Editing a nanobody against a LytR/AlgR response regulator

The target is a LytR/AlgR family response regulator transcription factor from Weeksellaceae, possibly just one domain of it: MHNGYDEIIYIEAQGDYLKIVTKAGSYITLATLKSMENALVKTKLIKVQRSFIINTSFVRAINGNMIELDNGKSISISVNKKEELFRFLGLKQ

The starting binder is a nanobody of 114 residues: QVQLQESGGGLVQAGGSLRLSCAASGSISPKDLMGWYRQAPGKQREFVAISGSERTGVAGSVKGRFTISRDNAKNTVYLQMNSLEPEDTAVYYCNVDRGAREYWGQGTQVTVSA

A model of the two together, with the target as the first chain:
């Protein structure tokens, strides 16, 4: 049902809009990060801070509190989301 | 690859206006996102405005004062800044986002005096 979500690398809040970043291109849409988070329940996409949802399938590396994605984007992870991300990736702290 | 050159920054009194330009060299599609971010001393870089193929967006803090526009024939994005306030003082960066890659300009300084 949500096959289009597999191509998303990350989503960033930008005012009243979301920037949706995929390998094929980026676009903006009128939505809130909260509504998108609700639509992404039980997917590989998780919110890692107030302005960002990432696709865990595109995580290249984690260095301290910084997540590096396959497209070269680096995003800080909030303290309360770090354990959730590690469990989702199958990593032990 | 894409190279970005900002221009139009400078010193202006509060209440004044400036127009920033950012010319992109290289291959740019109308579907690529072009936009503006800014960074004040001691703060993180923040979103200002973005232009896609069918719509634009601006940050709430500049809504009604700043307008983004785009000339696809010239691969150029503009930021019209009206009713400038001292809090708008920052280095303004041009950005192009095509998903797989993100490109940044060198920045242009905008200083708004009281």
């Amino acid at each position: 049902m949500h096959n289009g979500y597999d191509e998303i690398i990350y989503i960033e809040a930008q005012g009243d809009y979301l920037k949706i970043v995929t390998k094929a291109g980026s676009y903006i849409t009128l939505a809130t990060l909260k509504s998108m988070e609700n639509a992404l329940v039980k997917t590989k996409l998780i919110k890692v801070q107030r302005s960002f949802i990432i696709n865990t399938s595109f995580v290249r590396a984690i260095n301290g509190n910084m997540i590096e994605l396959d497209n070269g984007k680096s995003i800080s992870i909030s303290v309360n989301k770090k354990e959730e991300l590690f469990r989702f990736l199958g990593l032990k702290q | 690859q894409v190279q970005l050159q900002e221009s139009g920054g400078g010193l202006v009194q509060a209440g004044g206006s400036l127009r920033l330009s950012c010319a992109a060299s290289g291959s740019i599609s109308p579907k690529d996102l072009m936009g503006w971010y800014r960074q004040a001393p001691g703060k993180q870089r923040e979103f200002v405005a973005i232009s896609g193929s069918e719509r634009t967006g601006v940050a709430g803090s500049v809504k009604g004062r700043f307008t983004i526009s785009r000339d696809n024939a010239k691969n150029t994005v503009y930021l019209q800044m009206n009713s400038l306030e001292p809090e708008d003082t920052a280095v303004y960066y041009c950005n192009v986002d095509r998903g797989a890659r993100e490109y940044w300009g060198q920045g242009t300084q905008v200083t708004v005096s009281a």

The site lies mostly on the target's strands, with polar Gln14 and Ser26, hydrophobic Tyr17 and Ile28, and positively charged Lys19 and Lys73. Numbering is sequential along each chain and follows no antibody scheme. Every structure and binding effect here is computed, not measured. Each mutant is made from the running best, initially the starting nanobody, and compared with it.

What does Arg98Lys do in CDR3, where the arginine grazes target Ala24, Gly25 and Ser26? Computed binding holds steady. Lysine keeps the charge and stays just as peripheral, and the edit is not kept.

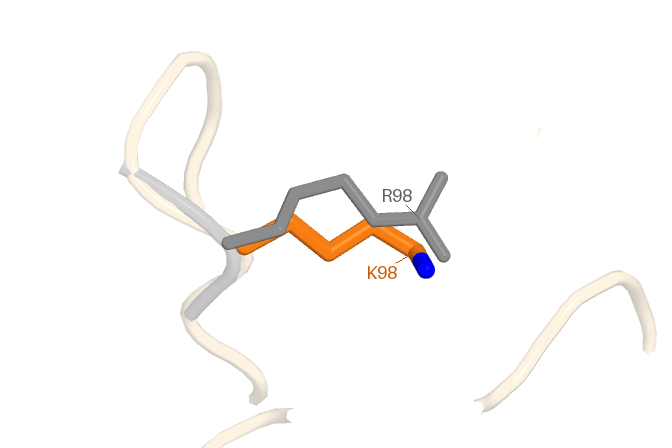
Arg98Lys has no target residue near enough to draw; close-ups show old side chains in gray, new ones in orange and target residues in blue. Only one of the repeated predictions is pictured each time, with dashes for its possible hydrogen bonds; the description keeps to bonds found in a majority of the models.

How does Glu102Phe fare, replacing CDR3's salt bridges to target Lys19 and Lys73? It is predicted to destabilize the complex greatly. No reliable pose emerges, plausibly because a neutral ring cannot balance the lysines' charge.

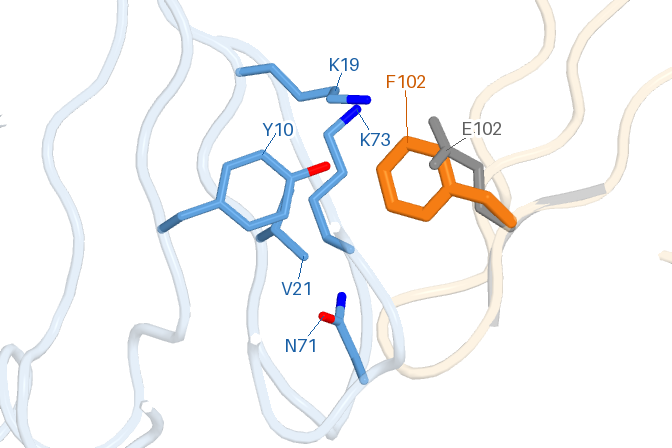
Glu102Phe, laid onto the earlier pose, with target Tyr10, Lys19, Val21 and Lys73.

What about Gly57Val in CDR2, where glycine only brushes target Tyr17? This mutant is inferior by the score. Valine rests against Tyr17, but binder Ile50 leaves target Ile28 and binder Lys63 loses its salt bridge to target Asp16. The branched side chain may shift the surrounding interface.

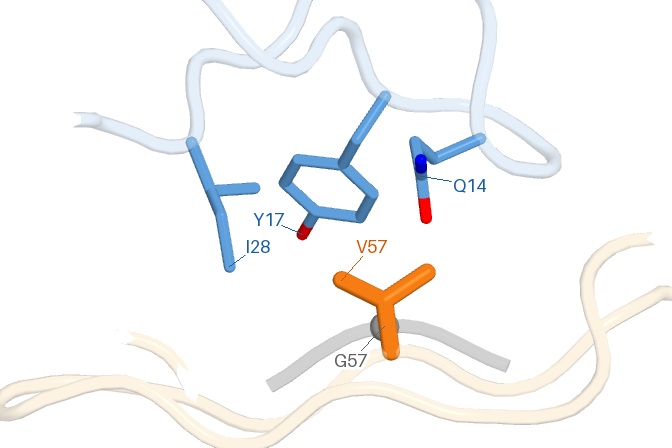
Gly57Val with target Gln14, Tyr17 and Ile28.

Does Ala100His matter, at a CDR3 position that skims target Thr22, Lys23 and Asn71? Predicted binding is about the same. Histidine makes the same faint contacts, and alanine stays.

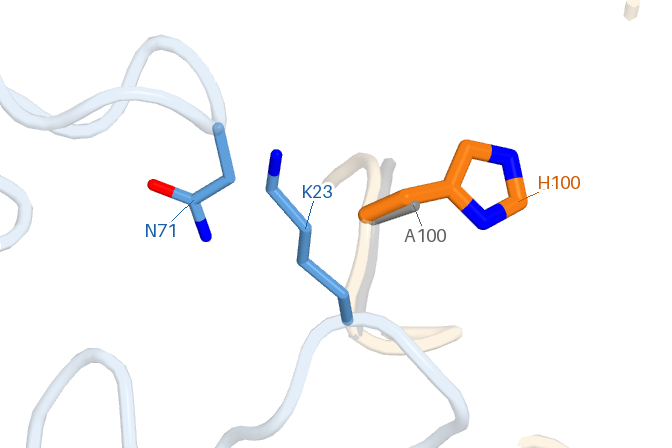
Ala100His with target Lys23 and Asn71.

What happens with Gly57Pro, at the glycine beside target Tyr17? The score is essentially level, so the edit is set aside. Proline fits against target Gln14, Tyr17 and Ile28, but losses elsewhere, including the salt bridge from binder Glu102 to target Lys19, may cancel the gain.

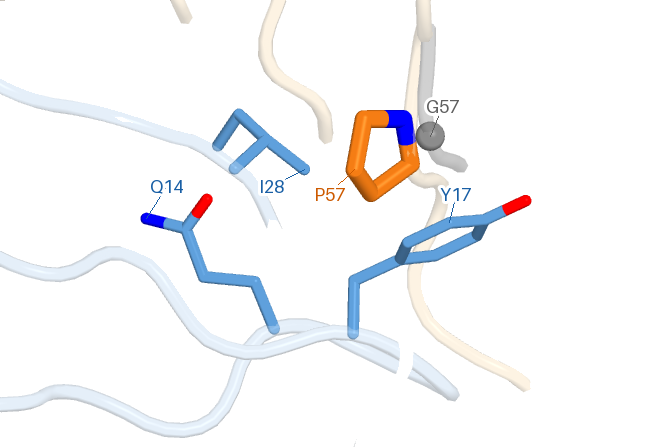
Gly57Pro with target Gln14, Tyr17 and Ile28.

And Gly57Leu, at that same light contact with target Tyr17? Computed binding goes down sharply, with no dependable pose. Since valine is also unfavorable and compact proline is tolerated, space here is probably limited.

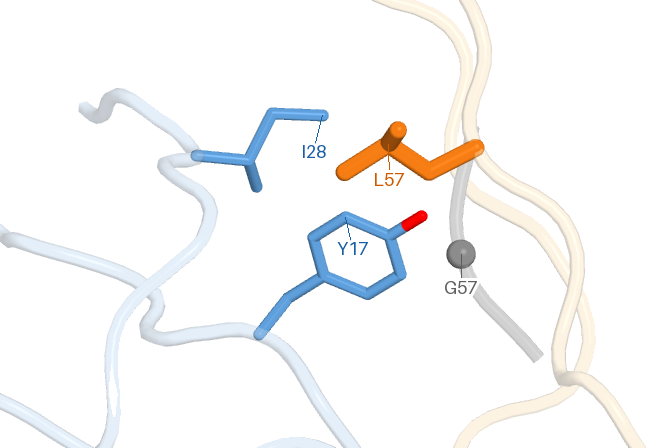
Gly57Leu with target Tyr17 and Ile28.

What comes of Ile50Asn in CDR2, where isoleucine leans on target Ile28? The mutant is predicted to bind more tightly and becomes the running best. Asparagine trades that hydrophobic contact for a hydrogen bond to target Gln14, suggesting that the glutamine's amide benefits from a polar partner.

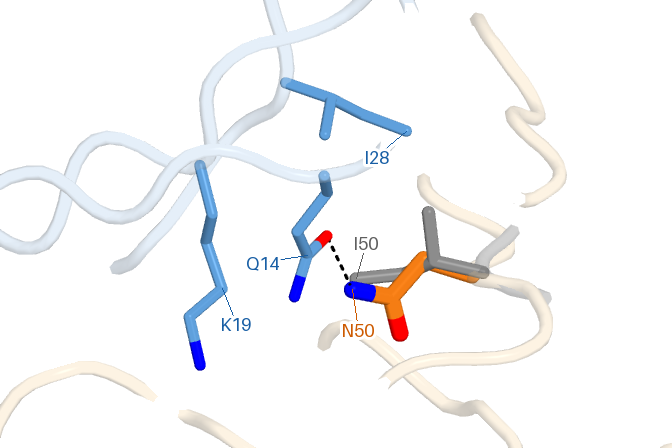
Ile50Asn with target Gln14, Lys19 and Ile28.

How do Asn50Ile and Glu102Asp fare together, replacing the partners of target Gln14 and of target Lys19 and Lys73? They are predicted to destabilize the complex. Isoleucine returns to target Ile28, while aspartate, perhaps too short to reach the lysines, finds no lasting contact. Reversing the earlier gain could explain the drop by itself, so aspartate's share is uncertain.

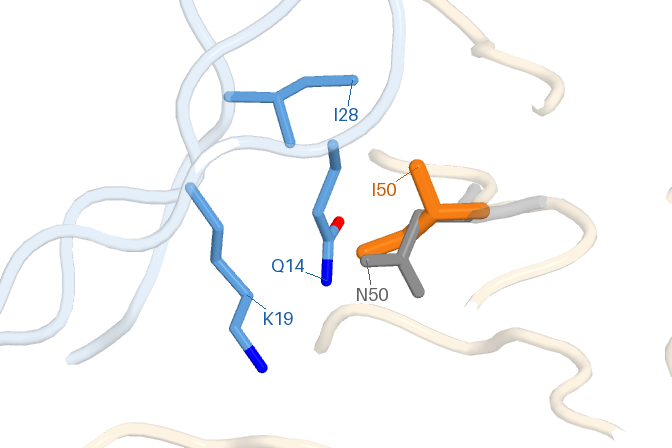
Asn50Ile with target Gln14, Lys19 and Ile28.

What does Arg98Tyr do at the loose contact with target Ala24, Gly25 and Ser26? Computed binding goes down. Tyrosine only skims the target from Thr22 to Ser26, and the contacts do not explain the loss. Lysine's tolerance here hints that charge or flexibility matters.

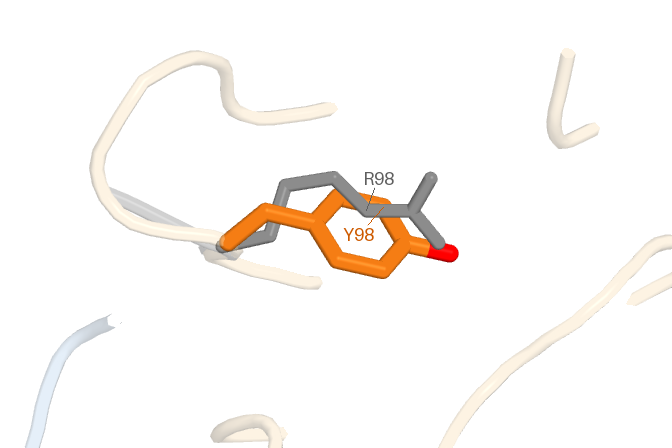
Arg98Tyr, with no target residue near enough to draw.

What if Arg55Glu reverses the charge of a CDR2 residue lying against target Tyr17 and Ile28? The mutant is comparable by the score, and arginine stays. Glutamate holds on to Ile28 alone, and the result suggests that charge matters little here.

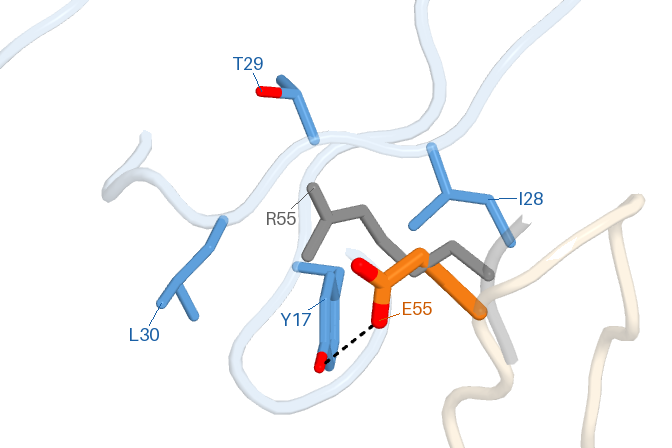
Arg55Glu with target Tyr17, Ile28, Thr29 and Leu30.

What about Leu33Pro with Arg55Tyr, where the CDR1 leucine touches target Lys19, Ser26 and Tyr27, and the arginine touches target Tyr17 and Ile28? This mutant is predicted to bind far more weakly. Tyrosine keeps arginine's partners, while proline meets only target Ser26 and Ile28. Proline may cover too little surface or strain the backbone, but neither edit is tested alone.

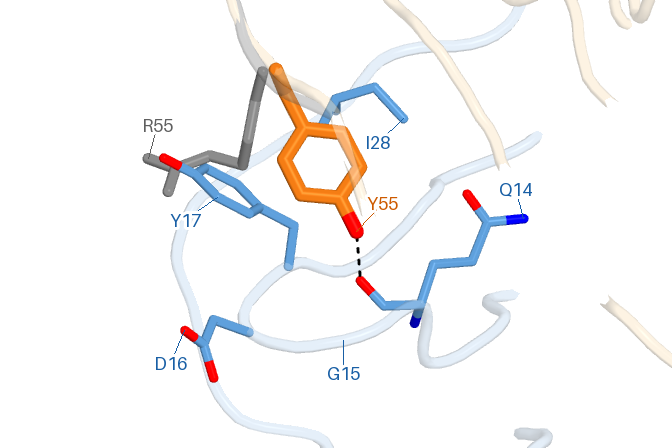
Arg55Tyr, the old binder laid onto the new pose, with target Gln14, Asp16, Tyr17 and Ile28.

What follows from Gly52Met with Asp97Tyr? The CDR2 glycine grazes target Ile28, while the CDR3 aspartate forms a salt bridge with target Lys19 and a hydrogen bond with target Ser26. The mutant is far inferior by the score and cannot be placed reliably. Lost charge pairing, added bulk or both could be responsible.

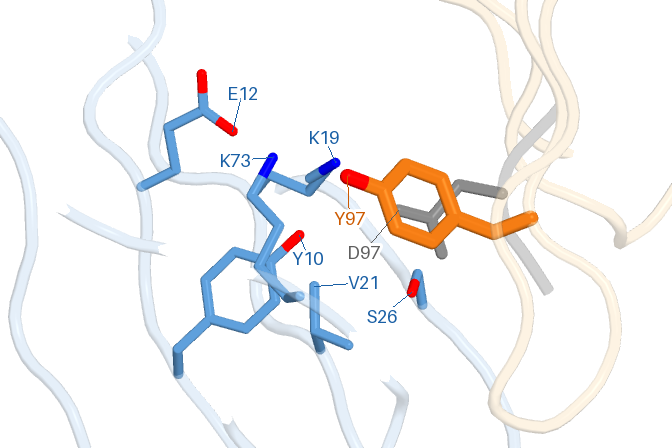
Asp97Tyr, laid onto the earlier pose, with target Glu12, Lys19, Ser26 and Lys73.

Does Val58Asn change anything, where the CDR2 valine brushes target Gly15? Computed binding hardly moves, and valine stays. Asparagine makes only glancing contact with target Gln14, Gly15 and Asp16, probably too little to matter.

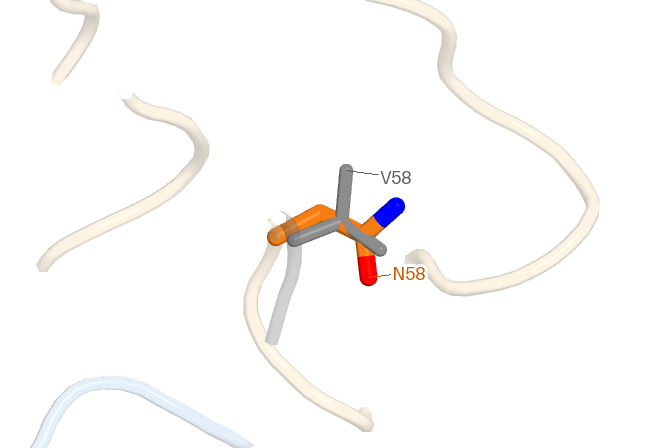
Val58Asn, with no target residue near enough to draw.

How do Ala59Val and Ala100Gly fare, with the first alanine just reaching target Gly15 and the second skimming target Thr22, Lys23 and Asn71? Together they are predicted to stabilize the complex, and both join the running best. Val59 remains peripheral, while Gly100 makes a backbone hydrogen bond to target Asn71 as binder Gly99 gives up its bonds to target Ser26 and Asn71. Binder Tyr37 also gains a hydrogen bond to target Glu12, and binder Leu33 settles against target Ile28. Glycine's flexibility may let CDR3 reseat, though the credit belongs to the pair.

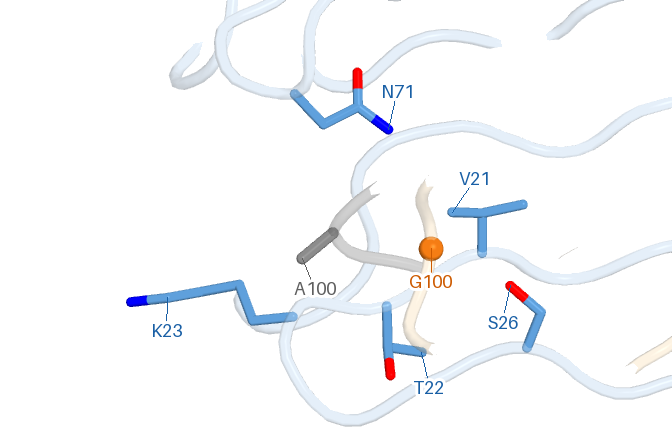
Ala100Gly with target Thr22, Lys23, Ser26 and Asn71.

What does Gly57Pro do in this background, where glycine still only brushes target Tyr17? Computed binding goes up, making this mutant the running best. Proline again fits against target Gln14, Tyr17 and Ile28. Binder Leu33 loses target Tyr27, but this time binder Glu102 keeps its salt bridge to target Lys19. The intervening edits probably let the ring fit at less cost elsewhere.

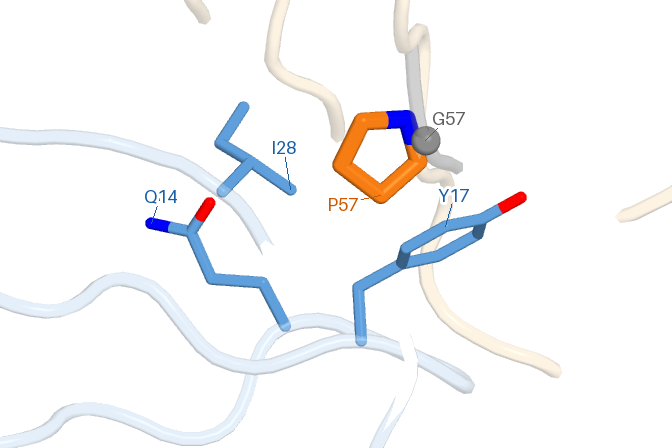
Gly57Pro with target Gln14, Tyr17 and Ile28.

What about Arg55Met with Gly100Met, replacing the arginine on target Tyr17 and Ile28 and the glycine bonded to target Asn71? The pair is predicted to destabilize the complex severely. Met55 adds target Thr29 to its partners, and Met100 lies against target Lys23 and Asn71 without the backbone hydrogen bond. Meanwhile binder Tyr37, Asn50 and Asp97 lose close packing with target Glu12, Gln14 and Lys19, respectively. New contacts at the edges may loosen the center, though the two edits cannot be separated.

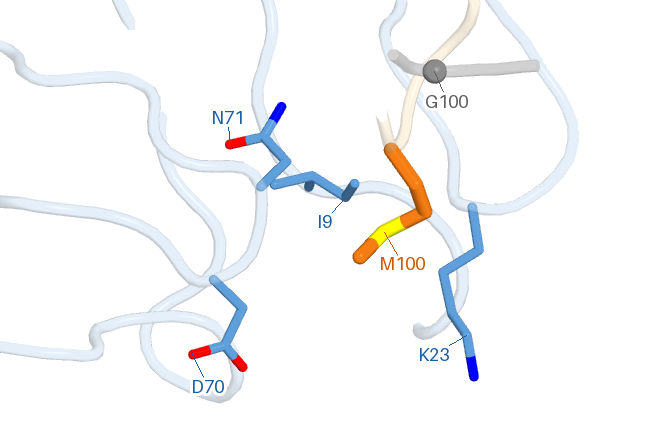
Gly100Met, the old binder laid onto the new pose, with target Ile9, Lys23, Asp70 and Asn71.

How does Arg55Glu fare with Pro57 in place and the arginine still against target Tyr17 and Ile28? Predicted binding is about the same, and the edit is not kept. Glutamate preserves both contacts, again suggesting that packing counts for more than charge here.

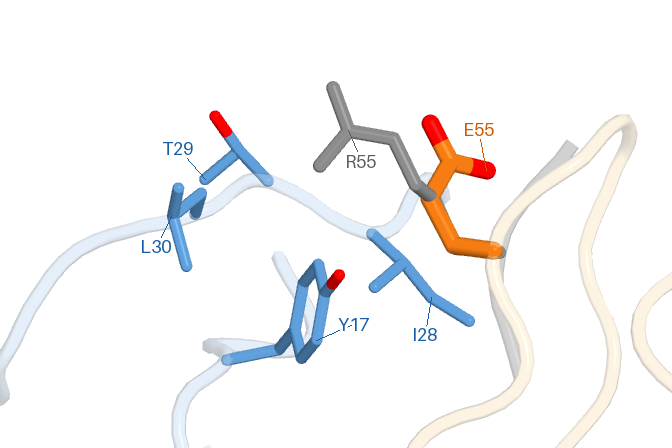
Arg55Glu with target Tyr17, Ile28, Thr29 and Leu30.

The best design overall carries Ile50Asn, Gly57Pro, Ala59Val and Ala100Gly. Its interface is confidently modelled, and it is predicted to bind far more tightly than the start: QVQLQESGGGLVQAGGSLRLSCAASGSISPKDLMGWYRQAPGKQREFVANSGSERTPVVGSVKGRFTISRDNAKNTVYLQMNSLEPEDTAVYYCNVDRGGREYWGQGTQVTVSA

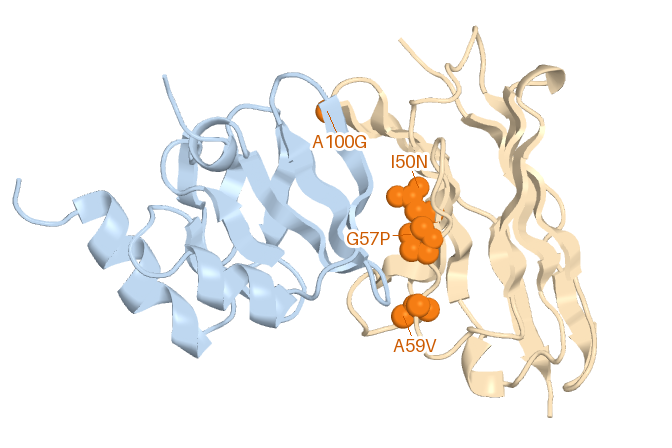
The final complex, with the target pale blue, the binder pale orange and side chains that differ from the start as orange spheres.

The predictions favor a binder that meets target Lys19 and Lys73 with acidic side chains: Asp97 for Lys19, and the longer Glu102 for both. They favor hydrogen bonding from binder Asn50 and Tyr37 to target Gln14, with Tyr37 also reaching target Glu12. Binder Phe47 lies against the same glutamine, and binder Lys63 pairs with target Asp16. Around target Tyr17 and Ile28, the preferred packing comes from binder Leu33, a compact Pro57 whose benefit depends on the other edits, and either arginine or glutamate at 55. At the edges, the predictions favor binder Val59 and Gly100 as a pair.

They argue against valine or leucine at binder position 57, tyrosine at 98 and phenylalanine at 102, and against the pairs Pro33 with Tyr55, Met52 with Tyr97, and Met55 with Met100. On this target, added contact appears to help predicted binding only when the central polar network stays intact.